# Fitting a nanobody to a helical site on a tetratricopeptide repeat protein

A surface that mixes charged and hydrophobic side chains poses a chemical problem: a binder must cover the nonpolar patches without stranding charges away from water. Here that surface was a mostly helical site on a tetratricopeptide repeat-containing protein from Actinomycetes. All structures and binding outcomes were computed, and none was measured.

Target: MSVVDDWDTAAQAAEQRGDLHKAIELVGSVAECYSRDPYLHNAHLWHLDLLARAGRLDELASLGESDVHARRRLDRALRDMDRDT

Starting nanobody: QVQLQESGGGLVQPGSSLRLSCAASGFDDDDYSMHWVRQAPGKGPEWVSSIMLDIGFENYATSVKGRFSISRDNPSKTLYLQMNSLRPEDSAVYYCAAAWYFPLGGDVSSLEYRGQGTQVTVSS

Predicted starting complex, target first:
Amino acid sequence: MSVVDDWDTAAQAAEQRGDLHKAIELVGSVAECYSRDPYLHNAHLWHLDLLARAGRLDELASLGESDVHARRRLDRALRDMDRDT
Amino acid sequence: QVQLQESGGGLVQPGSSLRLSCAASGFDDDDYSMHWVRQAPGKGPEWVSSIMLDIGFENYATSVKGRFSISRDNPSKTLYLQMNSLRPEDSAVYYCAAAWYFPLGGDVSSLEYRGQGTQVTVSS
Repeated sequence: MSVVDDWDTAAQAAEQRGDLHKAIELVGSVAECYSRDPYLHNAHLWHLDLLARAGRLDELASLGESDVHARRRLDRALRDMDRDT
Repeated sequence: QVQLQESGGGLVQPGSSLRLSCAASGFDDDDYSMHWVRQAPGKGPEWVSSIMLDIGFENYATSVKGRFSISRDNPSKTLYLQMNSLRPEDSAVYYCAAAWYFPLGGDVSSLEYRGQGTQVTVSS
């Protein structure tokens, strides 16, 4: 497998070892909502998921002012917190 | 609450076709991906195919590309896997899964399995 140098492989490795801040950095650097490259659009959704999992909800809220995906992910995260607390 | 239920498996001869279904509920939007994963006896789970629902991007494992087709009926929220030219090595329990992003590199370890799966047996 020759994908070791890919941003996605590095981000997956960081995610698997629990280094969410590194994963966020890598994925966020390539994320592009509705990109012509579907993997960069996926990086956008992945980036939002990572932010939620890392508890960086202020960033989701800021993005959600103009990005429906961020708003939806924030709303889901807030529902989960309310259910758990 | 997310719920997934697979159906449509069966016993068929090599070269036959089957269409698997996955009934999905508990999703408020299409900002997620859906997946088919299969597991043969004594083996680990194997990723088969995925679709990003919001943009319709599909991907397939090399072993099934050209033979299998993933799709989703938006009104019923049903995920399908059309399996053509079936081979004995396709025999497995097939599961559907959902995730809030499309896992890359065929990594199935982060995917959720929600139903009991549906058995596909291709007899030699």

The starting nanobody, the first running best, touched the target through its binding loops CDR1, CDR2 and CDR3. Numbering is sequential along each chain and follows no antibody scheme.

## Trial 1: Asp31→Tyr/Trp100→Tyr

The Asp31→Tyr/Trp100→Tyr complex was predicted to be about as tight as the running best, which was retained. Binder position 31 (CDR1) lost its salt bridge to target Arg72, while Tyr100 (CDR3) still lay against target Arg76. The binder shifted and its Asp30 took over the bridge, perhaps offsetting the lost contacts.

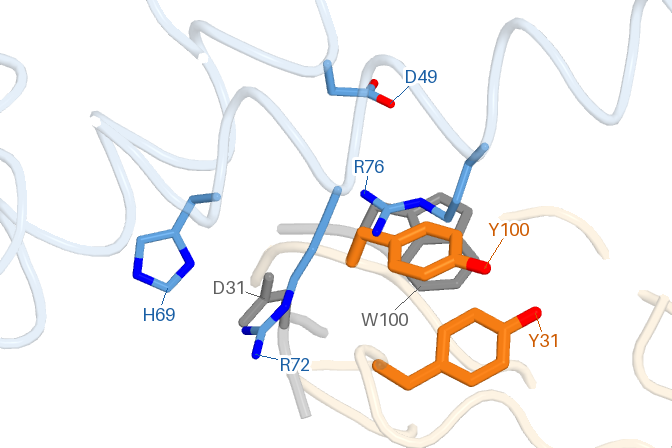
Asp31→Tyr/Trp100→Tyr, old side chains gray and new orange, with target Asp49, His69, Arg72 and Arg76 in blue. Here and below, any dashes link polar atoms that lie close in one sampled model; the description keeps to bonds found in a majority of the models.

## Trial 2: Asp29→Ser/Phe57→Tyr

Asp29→Ser/Phe57→Tyr left the predicted hold looser than the running best's. Binder Asp29 had rested against target Arg72, and Phe57 (CDR2) against target Pro38 and Tyr39. The variant could not be placed reliably, leaving the cause open.

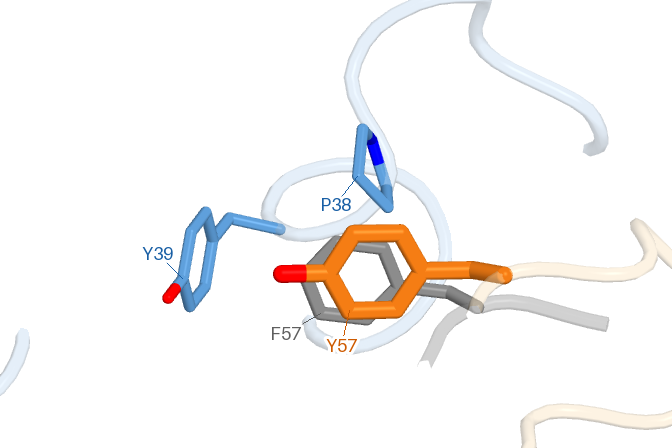
Phe57→Tyr with target Pro38 and Tyr39.

## Trial 3: Phe57→Asn/Tyr101→Phe

With Phe57→Asn/Tyr101→Phe, the modelled binder fell far short of the running best. No dependable pose emerged, but Asn57 lacked the ring that had covered target Pro38 and Tyr39, and Phe101 lacked a hydroxyl for hydrogen bonding to target Glu15. Either loss could have mattered.

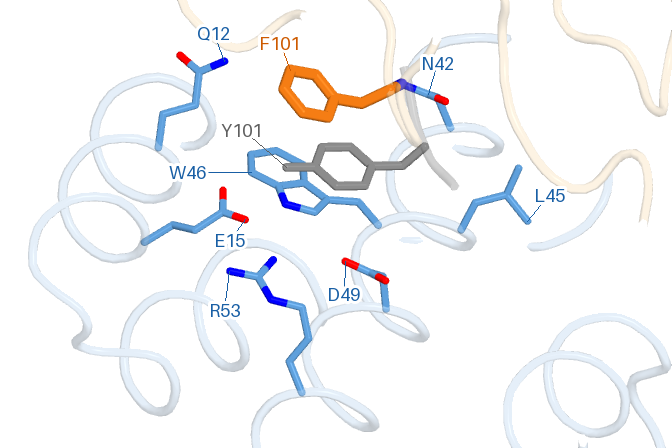
Tyr101→Phe with target Glu15, Leu45, Trp46 and Asp49.

## Trial 4: Trp100→Glu/Leu104→Thr

Trp100→Glu/Leu104→Thr was unfavorable for predicted binding. Binder Trp100 had leaned on target Arg76, and Leu104 on target Asp8 and Tyr39. Smaller, more polar replacements plausibly sacrificed that packing, although their placement was uncertain.

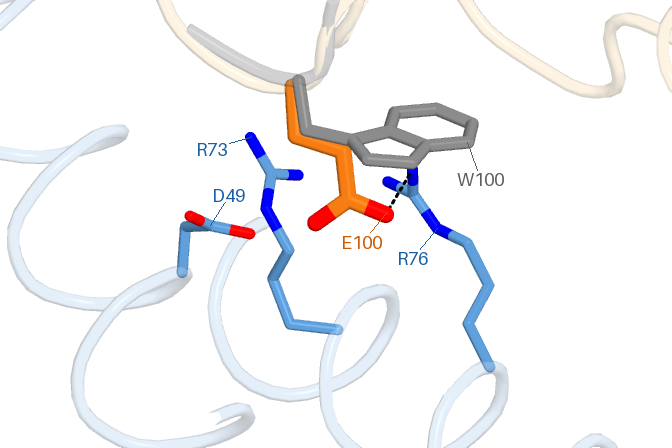
Trp100→Glu with target Asp49, Arg73 and Arg76.

## Trial 5: Asp31→Pro/Ile55→Phe

When Asp31→Pro/Ile55→Phe was introduced, the computed verdict was severe impairment. Proline removed the charge paired with target Arg72, and phenylalanine may have crowded the space binder Ile55 had filled against target Tyr34, Pro38 and His41. No trustworthy structure was available to check either idea.

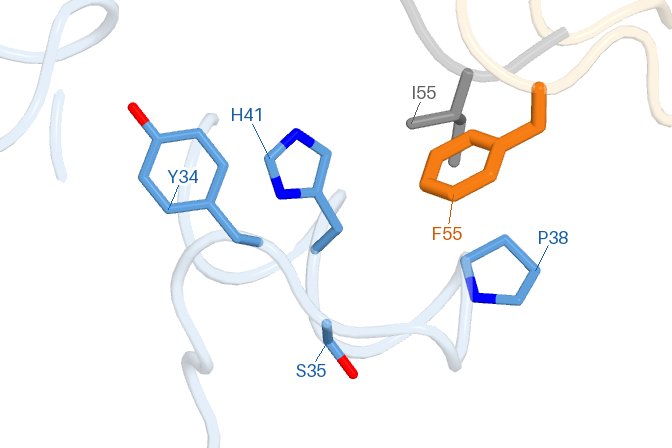
Ile55→Phe with target Tyr34, Pro38 and His41.

## Trial 6: Met52→Asn/Trp100→Gln

The Met52→Asn/Trp100→Gln variant was predicted to bind less tightly than the running best. Binder Met52 (CDR2) had touched target Asn42, and Trp100 target Arg76. Amides offer less nonpolar surface, a possible explanation, though the new contacts were unresolved.

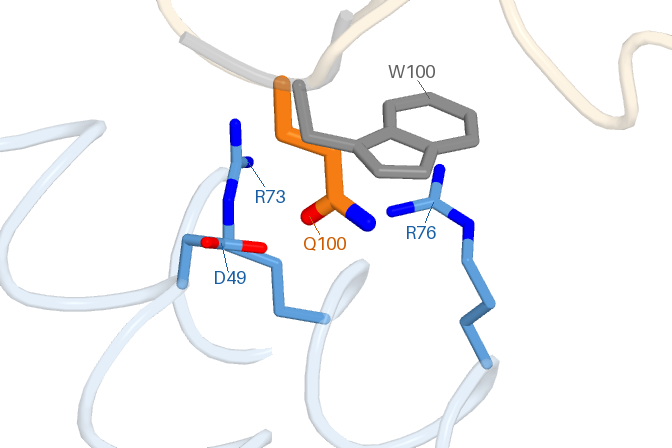
Trp100→Gln with target Asp49, Arg73 and Arg76.

## Trial 7: Trp100→Gln/Pro103→Asn

The Trp100→Gln/Pro103→Asn complex was modelled as weaker than the running best, with no settled pose. The binder again gave up its ring beside target Arg76. Its Pro103 had made no lasting target contact but may have stiffened CDR3.

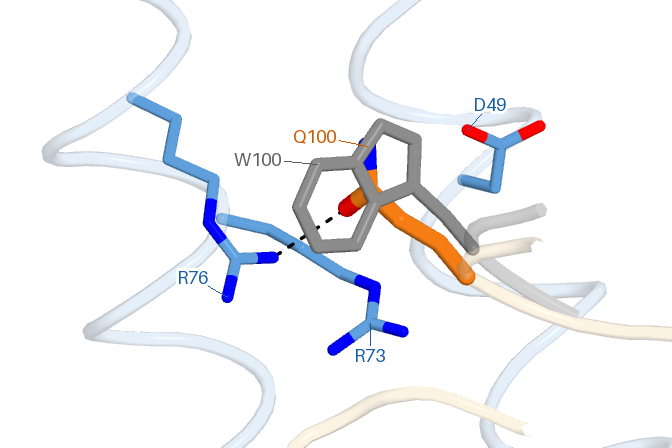
Trp100→Gln with target Asp49, Arg73 and Arg76.

## Trial 8: Met52→Asn/Leu104→Gly

Met52→Asn/Leu104→Gly left the expected hold far looser and the pose uncertain. Besides the change facing target Asn42, the binder lost the side chain touching target Asp8 and Tyr39. Glycine's flexibility might also have unsettled a backbone hydrogen bond to target Gln12.

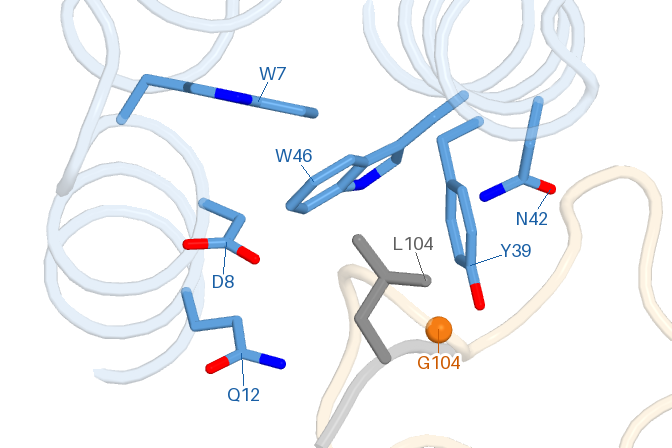
Leu104→Gly with target Asp8, Gln12, Tyr39 and Trp46.

## Trial 9: Phe102→Leu/Leu104→Pro

With Phe102→Leu/Leu104→Pro, the binder was predicted to outperform the running best, and both substitutions were carried forward. Binder Leu102 lost the ring's packing but kept the backbone hydrogen bond to target Asn42. Pro104 traded target Tyr39 for Trp46 and nestled against target Gln12, still bonding to it through the backbone. Proline may have steadied the loop, though neither substitution was tested alone.

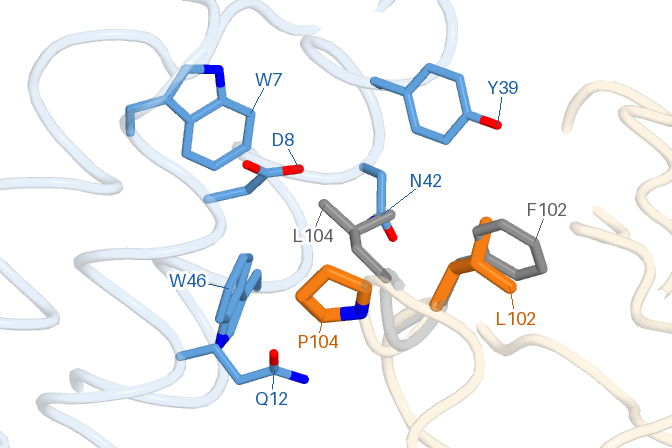
Phe102→Leu/Leu104→Pro with target Gln12, Tyr39, Asn42 and Trp46.

## Trial 10: Phe57→Val/Leu102→Gln

Phe57→Val/Leu102→Gln was strongly unfavorable for computed binding and gave no reliable pose. Valine may have been too short to cover target Pro38 and Tyr39. Binder Leu102 had bonded through its backbone, so the contacts did not explain glutamine's role.

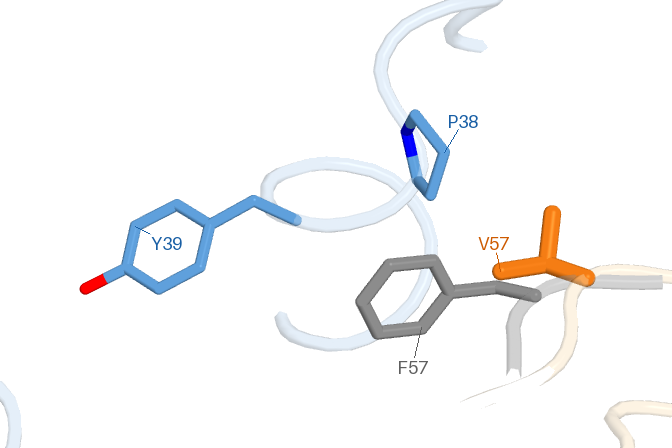
Phe57→Val with target Pro38 and Tyr39.

## Trial 11: Ala99→Ser/Ser110→Arg

For Ala99→Ser/Ser110→Arg, the predicted verdict was improvement, making this the running best. Neither CDR3 position had consistently touched the target, and Ser99 still did not. Binder Arg110 formed a salt bridge with target Glu15, which plausibly outweighed repulsion from nearby target Arg53, although Ser99 could have helped indirectly.

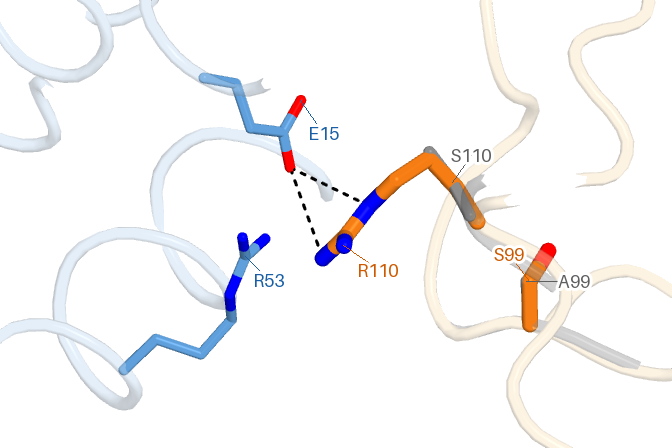
Ala99→Ser/Ser110→Arg with target Glu15 and Arg53.

## Trial 12: Leu102→Met/Pro104→Leu

The Leu102→Met/Pro104→Leu variant was expected to bind about as tightly as the running best and was not kept. Binder Met102 gained packing against target Tyr39, while Leu104 kept proline's packing partners but lost the hydrogen bond to target Gln12. These effects may have cancelled.

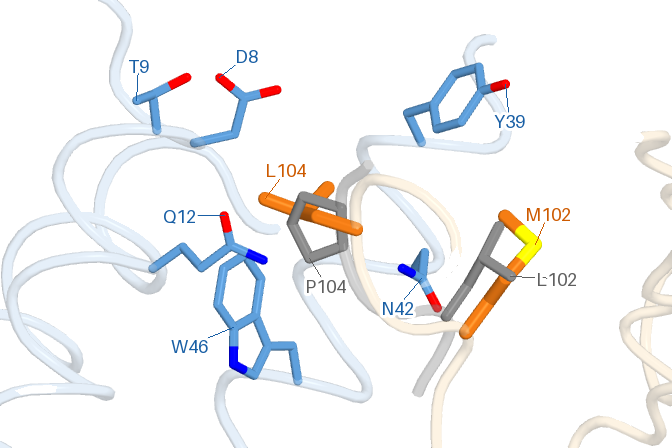
Leu102→Met/Pro104→Leu with target Asp8, Gln12, Tyr39 and Trp46.

## Trial 13: Met52→Thr/Tyr101→Ile

The Met52→Thr/Tyr101→Ile complex was computed to be far weaker than the running best. Binder Thr52 lost touch with target Asn42. Ile101 still met target Leu45 and Trp46 but no longer Glu15 or Asp49, suggesting that the shorter side chains lacked reach.

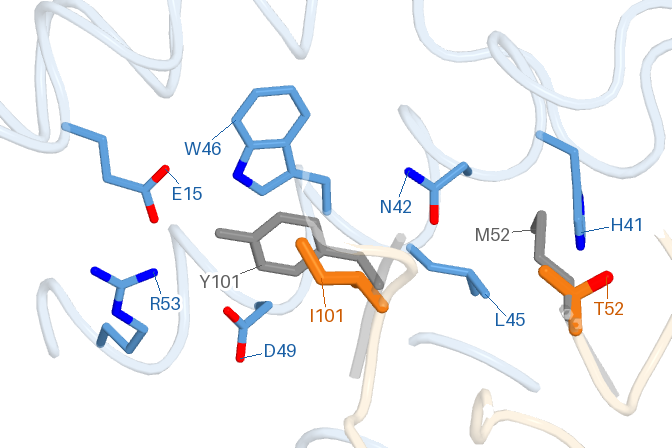
Met52→Thr/Tyr101→Ile with target Glu15, Asn42, Leu45, Trp46 and Asp49.

## Trial 14: Ile55→Leu/Arg110→Gln

Ile55→Leu/Arg110→Gln loosened the predicted hold. Binder Leu55, branched differently from isoleucine, lost target Tyr34, and neutral Gln110 only grazed target Glu15. New packing elsewhere apparently could not repay the lost contact and salt bridge.

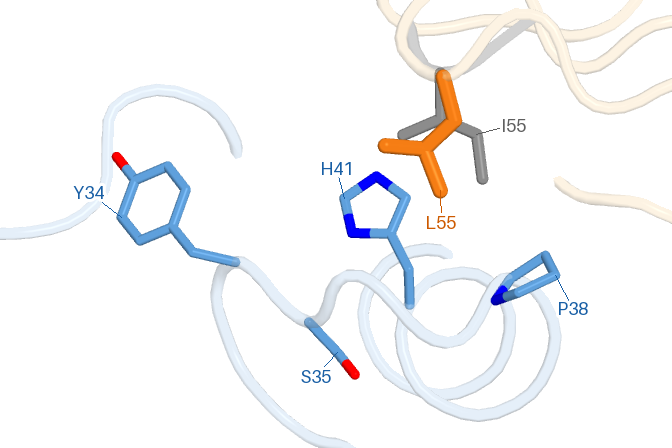
Ile55→Leu with target Tyr34, Pro38 and His41.

## Trial 15: Asp28→Leu/Phe57→Tyr

With Asp28→Leu/Phe57→Tyr, the modelled binder underperformed the running best. Uncharged Leu28 forfeited a salt bridge to target Arg79. Binder Tyr57 kept target Pro38 but lost Tyr39, so even an added hydroxyl may have disturbed the fit.

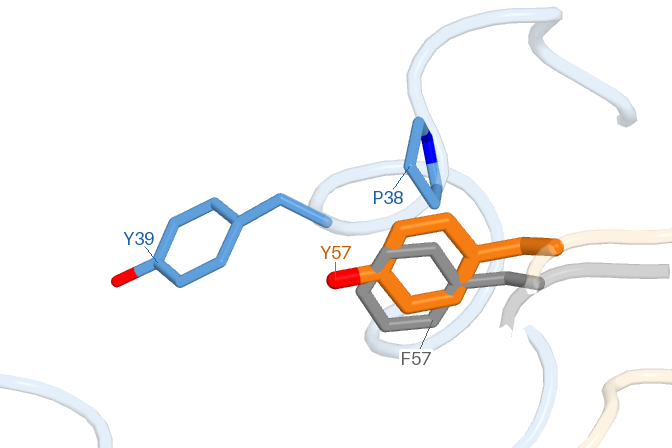
Phe57→Tyr with target Pro38 and Tyr39.

## Trial 16: Asp31→Thr/Trp100→Tyr

Asp31→Thr/Trp100→Tyr was strongly unfavorable for predicted binding. Binder Thr31 lost target His69 and Arg72, Tyr100 lost target Asp49, and CDR2 shed contacts with target Tyr34 and His41. A similar pair had been neutral in trial 1, so the cost probably depended on the residue at 31 or the surrounding sequence.

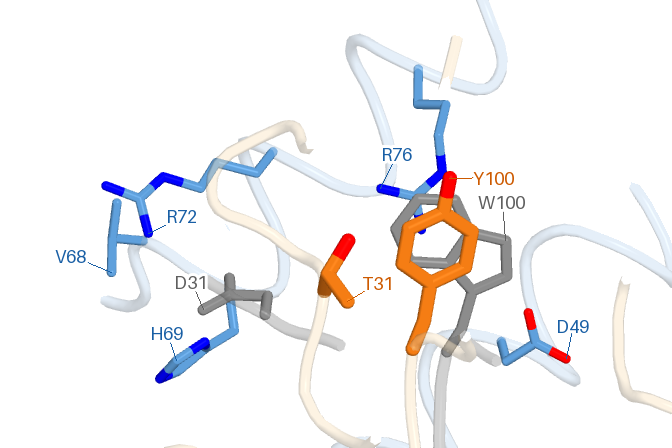
Asp31→Thr/Trp100→Tyr with target Asp49, His69, Arg72 and Arg76.

## Trial 17: Asp31→Leu/Asn59→Ile

Asp31→Leu/Asn59→Ile brought a computed improvement, and both substitutions were kept. Binder Leu31 abandoned target His69 and Arg72, merely brushing Arg76, but binder Asp30 gained a salt bridge to target Arg79, and Tyr32 settled against target Leu45 and His69. In CDR2, Ile59 packed against target Tyr39, which asparagine had only skimmed. The new nonpolar contact, the CDR1 rearrangement or both could have explained the gain.

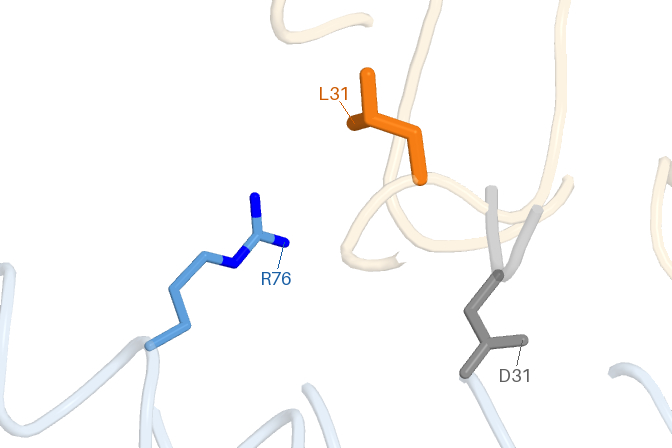
Asp31→Leu with target Arg76, the old binder overlaid on the new pose.

## The resulting design

The overall best came from trial 17, carried Asp31→Leu/Asn59→Ile/Ala99→Ser/Phe102→Leu/Leu104→Pro/Ser110→Arg, and was predicted to bind far better than the start, with a confidently modelled interface.

Final sequence: QVQLQESGGGLVQPGSSLRLSCAASGFDDDLYSMHWVRQAPGKGPEWVSSIMLDIGFEIYATSVKGRFSISRDNPSKTLYLQMNSLRPEDSAVYYCAASWYLPPGGDVSRLEYRGQGTQVTVSS

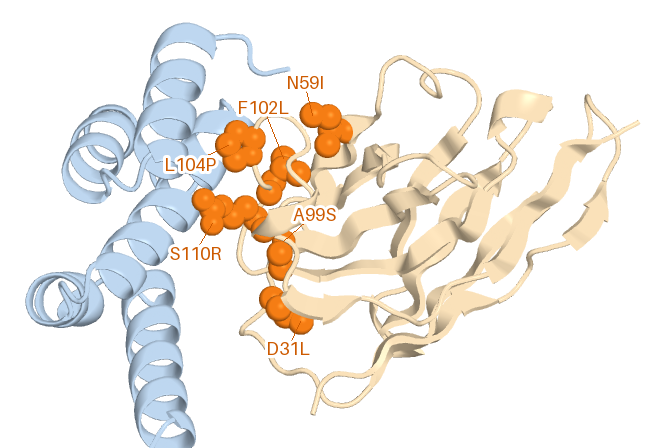
The final complex, target pale blue and binder pale orange, with substituted side chains as orange spheres.

## What this target wants from a binder

In CDR2, the predictions favored nonpolar side chains: Met52, Ile55, Phe57 and Ile59 together covered target Tyr34, Pro38, Tyr39, His41 and Asn42. In CDR3 they favored large aromatics, Trp100 and Tyr101, around target Leu45 and Asp49. Binder positions 102 and 104 accepted several nonpolar residues, with the backbone of 102 bonding to target Asn42.

Complementary charges were favored around this packing: binder Asp29, Asp30 and Glu112 paired with target Arg72, Arg79 and Arg76 respectively, and binder Arg110 with target Glu15. The salt bridge from binder Asp31 was dispensable in some settings.

The predictions argued against shrinking binder positions 52 or 101, replacing Ile55 or Phe57, putting glutamate or glutamine at 100, using glycine or threonine at 104, or neutralizing Arg110. Because substitutions always came in pairs, each single-position preference remained an inference.